# Designing a nanobody against glutaredoxin

The glutaredoxin surface covered by this nanobody lies mostly near the target's C-terminus, where helices, strands and a tail present a mix of hydrophobic and charged side chains.

Target sequence: MATSDRIRALVTDNEIVVFMKGVPAAPQCGFSAGVVKVLDAIGRPYVGVNVLDDPFLREGIKEYSDWPTLPQVYVRGEFIGGCDIVRDMYAAGELQALLAGQSA

Starting nanobody: QVQLQESGGGLVQAGGSLRLSCAASGSSISGYLMGWYRQAPGKQRELVAVILGGITNEADSVKGRFTISRDNAKNTVYLQMDSLRPEDTAVYYCNARDLRRSSSRYWGQGTQVTVSS

Here is the predicted structure of the unmutated complex.
Amino acid sequence: MATSDRIRALVTDNEIVVFMKGVPAAPQCGFSAGVVKVLDAIGRPYVGVNVLDDPFLREGIKEYSDWPTLPQVYVRGEFIGGCDIVRDMYAAGELQALLAGQSA
Amino acid sequence: QVQLQESGGGLVQAGGSLRLSCAASGSSISGYLMGWYRQAPGKQRELVAVILGGITNEADSVKGRFTISRDNAKNTVYLQMDSLRPEDTAVYYCNARDLRRSSSRYWGQGTQVTVSS
């Protein structure tokens, strides 16, 4: 199964997915920890996918999103961004509004 | 990198309808979180609605009356405003947040909506 098909399944099958370094209980970089802090503050369930365990996934997610770094957050299949973008959206109330929204 | 131009504002009687448009140029809106904000005199700017891909939401104060939508072929976002009330009077701003590069925000010039009783 192609790595892009694995990624599509993950982001389609789960409401919120974060591809990160480490796991939510033990993030392994400051940017991944920053995203976890925001997501925990929102309090909705999310799936953390540790890319350090899978080099193909780590490189594949960068191609899938056309975004060069980790972490990467997806909401209902839509790429949201990494730590700085997610933090800025949270501060503006935009992330909360998006998460409360409906798929059309 | 994106420029936004709002249109469709004006004076309308309470109970009436308006449709605001936000035409984007310079970049496709598909990579942006698009939204509408409003600012009434003496109040802070507040979020009215967001759209990203197929996900939409409107603020509780306008839910059921306002609907955000988009037309990717026209690179345009809309705000349909029905059942307008005097408290909806404000300058309405289109906003785009770049989700791909910098989290930069881009604003339109604003369009005045005035709802009379």

Structures and outcomes here are all computed, with each mutant's effect inferred from a predicted complex rather than measured. Every mutation is in the nanobody, and each mutant is built on and compared with the working design, the best so far. Numbering is sequential along each chain, not an antibody scheme.

1. Serine in place of Asn57 in CDR2 comes with isoleucine in place of Leu99 in CDR3. Predicted binding is stronger, and this becomes the working design. The serine keeps a hydrogen bond to the backbone of target Ala97 and now nestles against that residue, while position 99 shifts from target Ile80 to Ile85. Either change could be responsible.

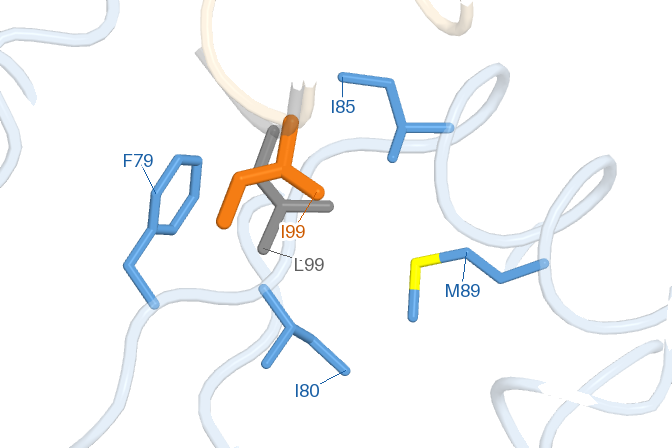
Isoleucine in place of Leu99 near target Ile80 and Ile85, with the old side chain gray, the new one orange and target residues blue. The close-ups each come from a single predicted structure, whose polar contacts are dashed; a bond that most other predictions lack is treated as absent in the text.

2. With glycine in place of Leu52 in CDR2 and proline in place of Ile99, the mutant is predicted to bind far more weakly. Leu52 covers target Ile80 and Leu98, whereas glycine only grazes Leu98. Proline trades target Ile85 for Ile80. Lost hydrophobic cover and a constrained CDR3 backbone are both plausible costs.

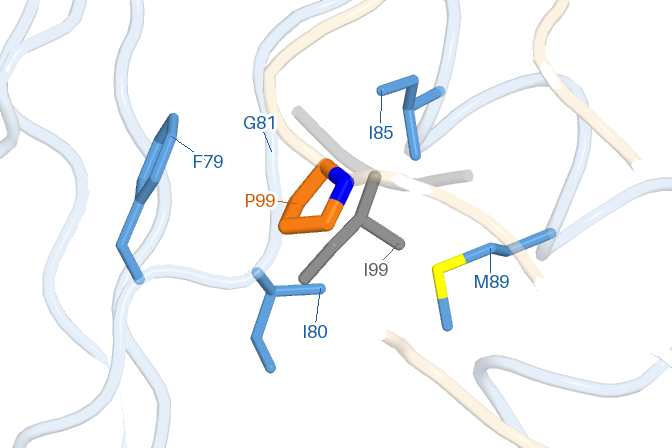
Proline in place of Ile99, with target Phe79, Ile80 and Ile85.

3. This mutant has phenylalanine in place of Leu52 and valine in place of Ile55 in CDR2, plus alanine in place of Ser102 in CDR3. The predicted effect is negative. The ring retains target Ile80 but not Leu98, and the shorter valine no longer reaches target Val75 or Glu78, suggesting an underfilled site. Position 102 makes little contact either way.

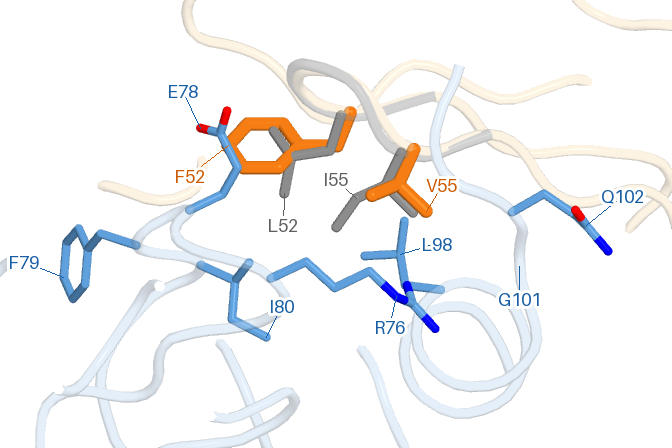
Valine in place of Ile55 and phenylalanine in place of Leu52, with target Glu78, Ile80 and Leu98.

4. Isoleucine in place of Leu33 in CDR1 accompanies glutamine in place of Leu52 and valine in place of Thr56 in CDR2. Predicted binding is much weaker. Position 33 keeps target Met89 but loses Glu94 and Leu98. Glutamine hydrogen-bonds to the backbone of target Phe79 but leaves Ile80, probably a poor exchange on a greasy patch. Position 56 preserves its backbone bond to target Gln102.

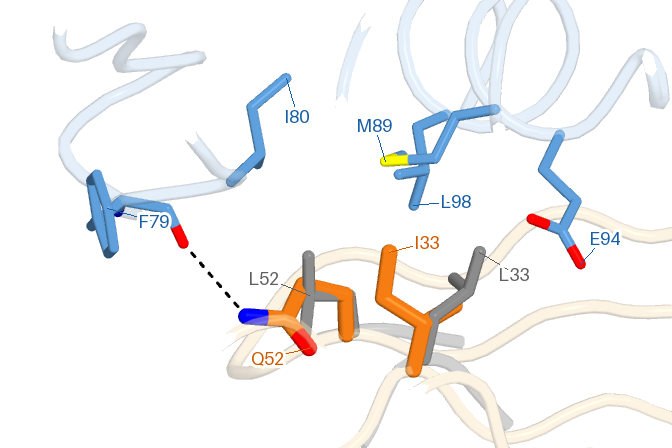
Glutamine in place of Leu52 and isoleucine in place of Leu33, with target Phe79, Ile80, Met89 and Leu98.

5. Next come arginine in place of Leu33, leucine in place of Thr56 and, in CDR3, threonine in place of Arg101. The predicted effect is strongly negative. Arg33 gains a salt bridge to target Glu94 but gives up Met89, so a charge pair may not make up for hydrophobic fit here. Leu56 keeps the backbone bond, and position 101 stays peripheral.

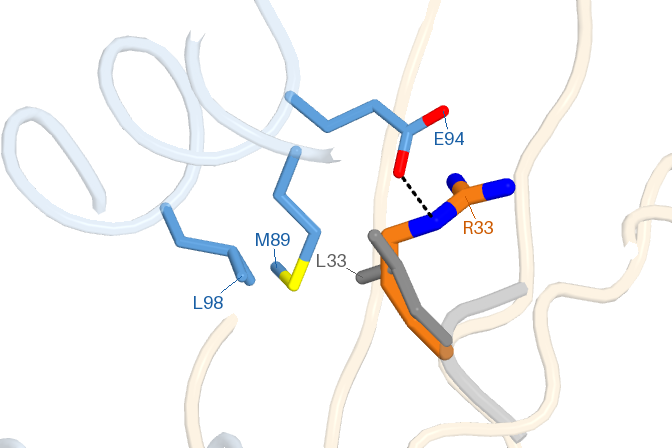
Arginine in place of Leu33, with target Met89, Glu94 and Leu98.

6. Asparagine in place of Gly54 in CDR2, together with arginine in place of Thr56, leaves predicted binding about the same, and neither is kept. Asparagine adds a hydrogen bond and packing with target Glu78, to no evident benefit. The backbone bonds from these positions to target Glu78, Ala104 and Gln102 all persist.

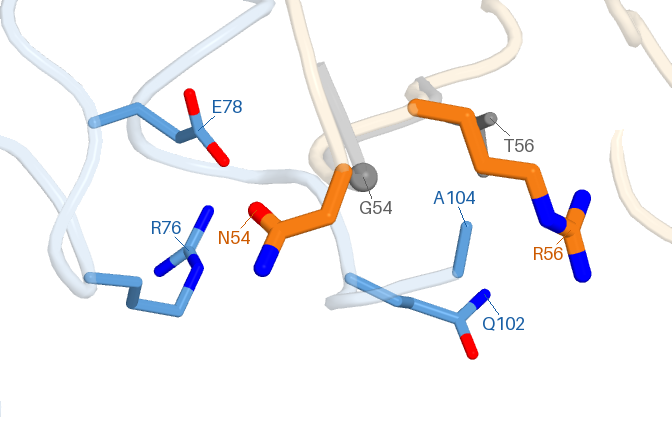
Asparagine in place of Gly54 and arginine in place of Thr56, with target Glu78, Gln102 and Ala104.

7. A mutant with glutamate in place of Gly53 in CDR2 and isoleucine in place of Arg97 in CDR3 is predicted to bind more weakly. The glutamate puts negative charge beside target Glu78. Arg97 lies against target Asp88 and forms a salt bridge with Glu94, and isoleucine does neither. Both mutations seem ill suited to this acidic surface.

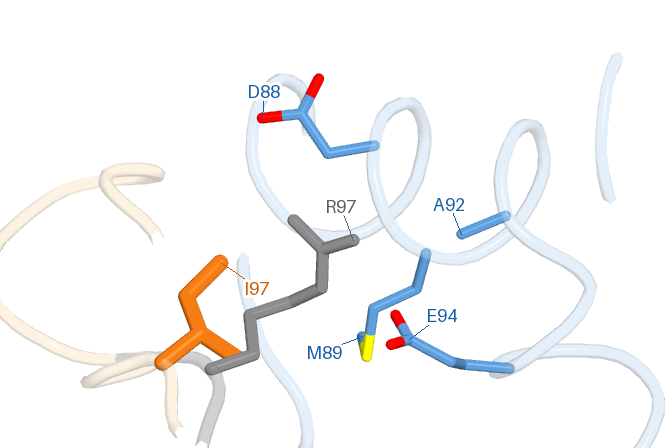
Isoleucine in place of Arg97, with target Asp88 and Glu94.

8. Phenylalanine in place of Leu52 returns, paired with arginine in place of Thr56. This mutant is predicted to bind more tightly and becomes the working design. The ring rests on target Ile80, while Arg56 adds packing against target Gln102 and Ala104 to its backbone bond. Each appeared earlier without a gain, so their effects apparently depend on the accompanying mutations.

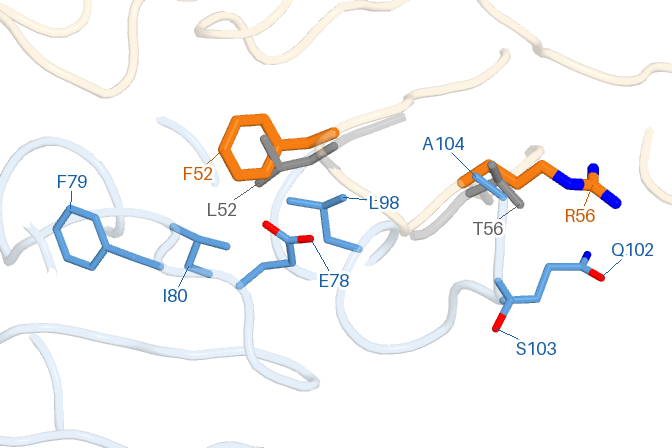
Phenylalanine in place of Leu52 and arginine in place of Thr56, with target Ile80, Gln102 and Ala104.

9. With asparagine in place of Met34 in CDR1 and lysine in place of Arg105 in CDR3, predicted binding is weaker. The contacts do not explain it: lysine preserves the salt bridge to target Glu94, and position 34 has no steady target contact before or after. That position usually faces a nanobody's core, where a polar residue could be disruptive.

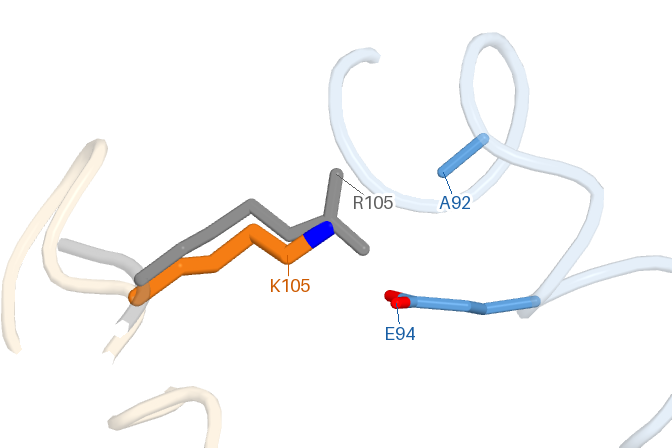
Lysine in place of Arg105, with target Ala92 and Glu94.

10. Lysine in place of Ser57, asparagine in place of Arg97 and tyrosine in place of Arg105 together have a large negative predicted effect. The complex is too uncertain for new contacts to be read. The mutations remove both arginines that pair with target Glu94 and put a long side chain where serine sits close to target Ala97, and either could matter.

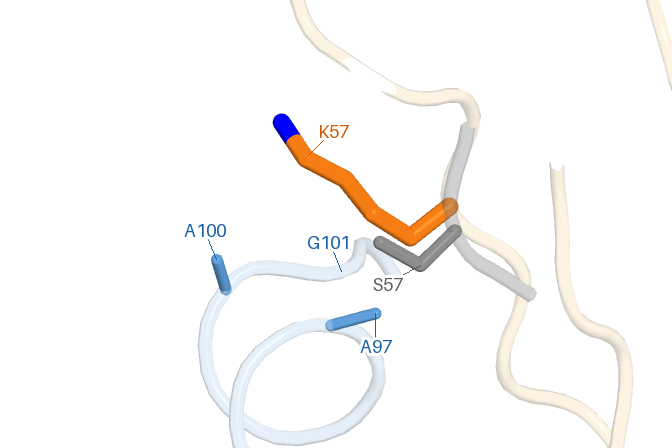
Lysine in place of Ser57, with target Ala97, Ala100 and Gly101.

11. Here tyrosine in place of Ile55 joins asparagine in place of Arg100 in CDR3. Predicted binding is far weaker. Ile55 fits among target Val75, Glu78, Leu98 and Gly101, but tyrosine, perhaps too bulky, lies against Arg76, Gln102 and Ser103 instead. Asn100 loses arginine's hydrogen bonds to the backbone of target Ser65 and Asp66, and only brushes Trp67 and Phe79.

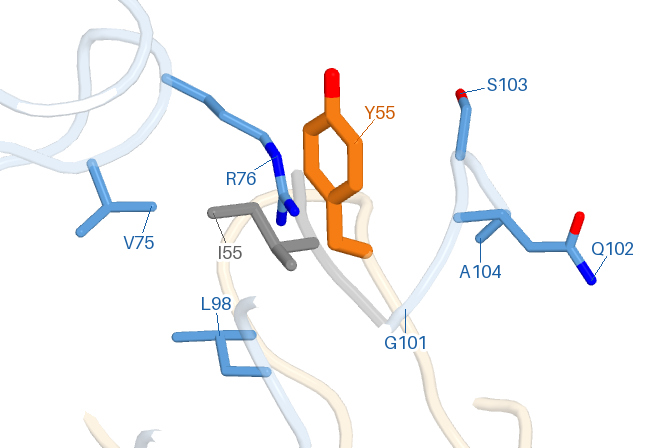
Tyrosine in place of Ile55, with target Val75, Arg76, Leu98 and Gln102.

12. Aspartate in place of Ser57 and alanine in place of Arg101 give weaker predicted binding. Aspartate still touches target Ala97 but loses the bond to its backbone, plausibly because a carboxylate cannot donate a hydrogen bond as serine and asparagine can. Position 101 remains marginal, though both mutations make the nanobody more negative.

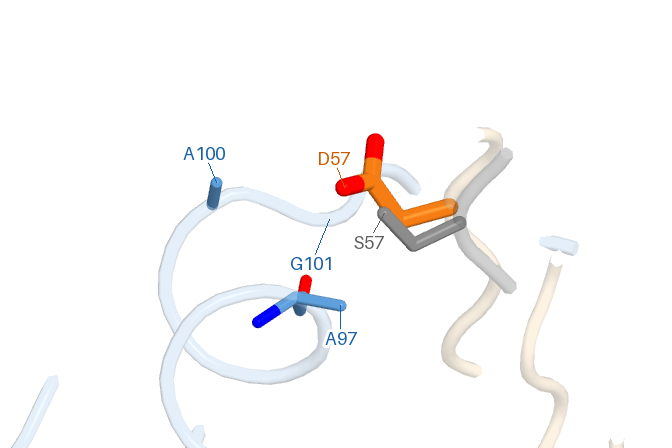
Aspartate in place of Ser57, with target Ala97 and Gly101.

13. Two CDR2 mutations, tyrosine in place of Ile51 and glutamine in place of Ile55, yield a mutant predicted to bind much more weakly. Position 51 loses contact with target Ala104. Glutamine hydrogen-bonds to target Arg76 and the backbone of Val75 but abandons Leu98, again suggesting that this site favors isoleucine's hydrophobic fit.

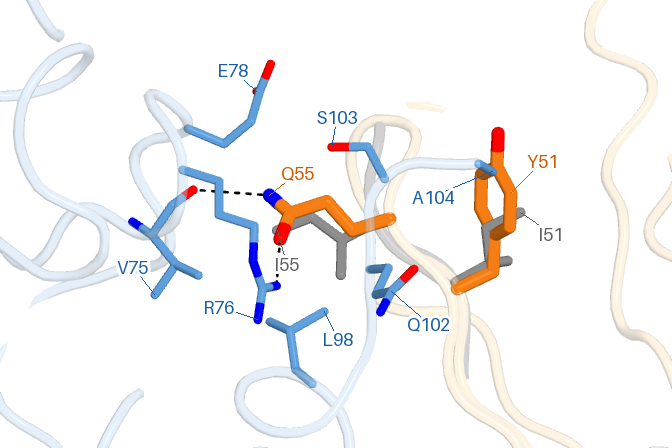
Glutamine in place of Ile55 and tyrosine in place of Ile51, with target Val75, Arg76, Leu98 and Ala104.

14. CDR3 receives asparagine in place of Arg97, tyrosine in place of Arg100 and phenylalanine in place of Ser103. The predicted effect is negative. Asn97 replaces a salt bridge with hydrogen bonds to target Asp88 and Glu94. Tyr100 holds target Phe79 but loses Ser65, Asp66 and Trp67, and Phe103 forfeits serine's hydrogen bond to target Asp88. Neutral groups may serve these acidic surroundings less well than arginines.

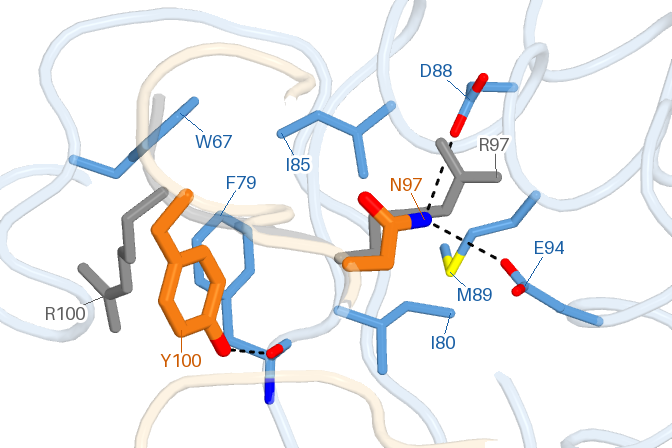
Tyrosine in place of Arg100 and asparagine in place of Arg97, with target Trp67, Phe79, Asp88 and Glu94.

15. With alanine in place of Gly54 and phenylalanine in place of Ile99, predicted binding is much weaker. Alanine retains the backbone bonds to target Glu78 and Ala104. Position 99 moves from target Ile80 and Ile85 to Ile85 and Met89, so the ring may fit poorly, although a cost from alanine cannot be excluded.

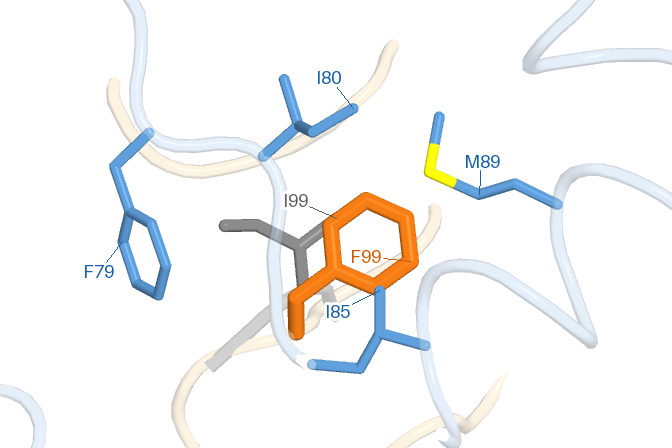
Phenylalanine in place of Ile99, with target Ile80, Ile85 and Met89.

16. This mutant combines tyrosine in place of Ile51, asparagine in place of Gly54 and arginine in place of Ser102. It is predicted to bind more tightly, and all three are kept. Tyr51 maintains contact with target Ala104, and Asn54 adds a hydrogen bond to the backbone of target Arg76. Where serine had no steady contact, Arg102 lies on target Ile85 and forms salt bridges with Asp84 and Asp88. That makes it a likely contributor, though it is never tested alone.

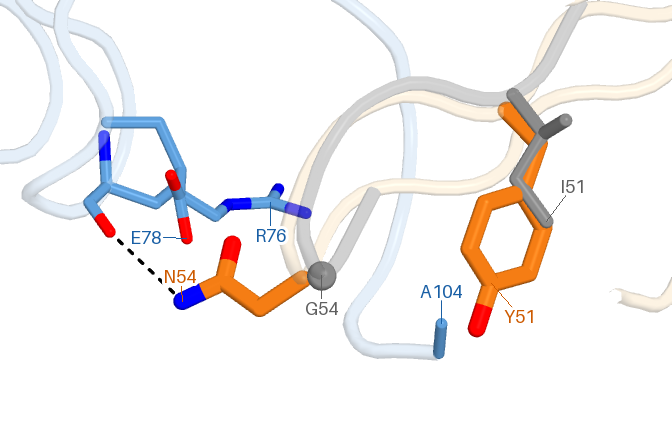
Asparagine in place of Gly54 and tyrosine in place of Ile51, with target Arg76, Glu78 and Ala104.

Mutant 16 is the best design overall, carrying the mutations of mutants 1, 8 and 16. Its interface is confidently modelled, and it is predicted to bind far more tightly than the starting nanobody.

Final nanobody: QVQLQESGGGLVQAGGSLRLSCAASGSSISGYLMGWYRQAPGKQRELVAVYFGNIRSEADSVKGRFTISRDNAKNTVYLQMDSLRPEDTAVYYCNARDIRRRSSRYWGQGTQVTVSS

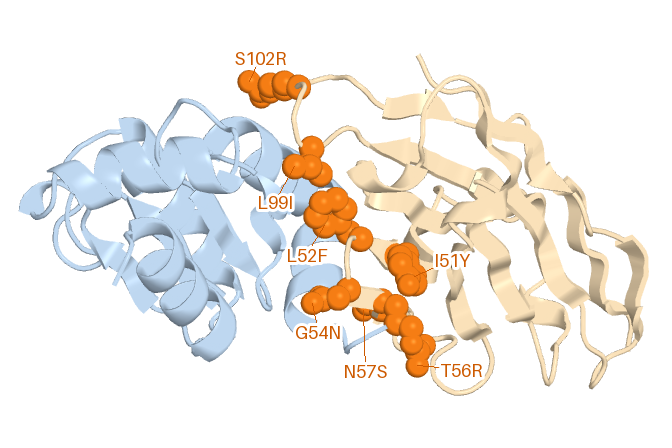
The final complex, with the target pale blue, the nanobody pale orange and side chains that differ from the start as orange spheres.

What does this target want? Every mutant changes several residues, so single-position preferences are inferences. The predictions favor well-fitted hydrophobic side chains over target Val75, Ile80, Met89 and Leu98: nanobody Leu33, Phe52, Ile55 and Ile99. They also favor positive charge facing the acids, with nanobody Arg97 and Arg105 at target Glu94 and Arg102 at target Asp84 and Asp88. Nanobody Arg100 supplies long-reaching hydrogen bonds to the backbone of target Ser65 and Asp66.

In CDR2, the predictions favor a small hydrogen-bond donor at position 57. Positions 54 and 56 hold the target's tail through backbone bonds that survive various side chains. The changes to avoid are polar residues at nanobody positions 33, 52 and 55, a smaller or bulkier residue at 55, proline or phenylalanine at 99, acids at 53 or 57, and loss of the arginines that grip the target.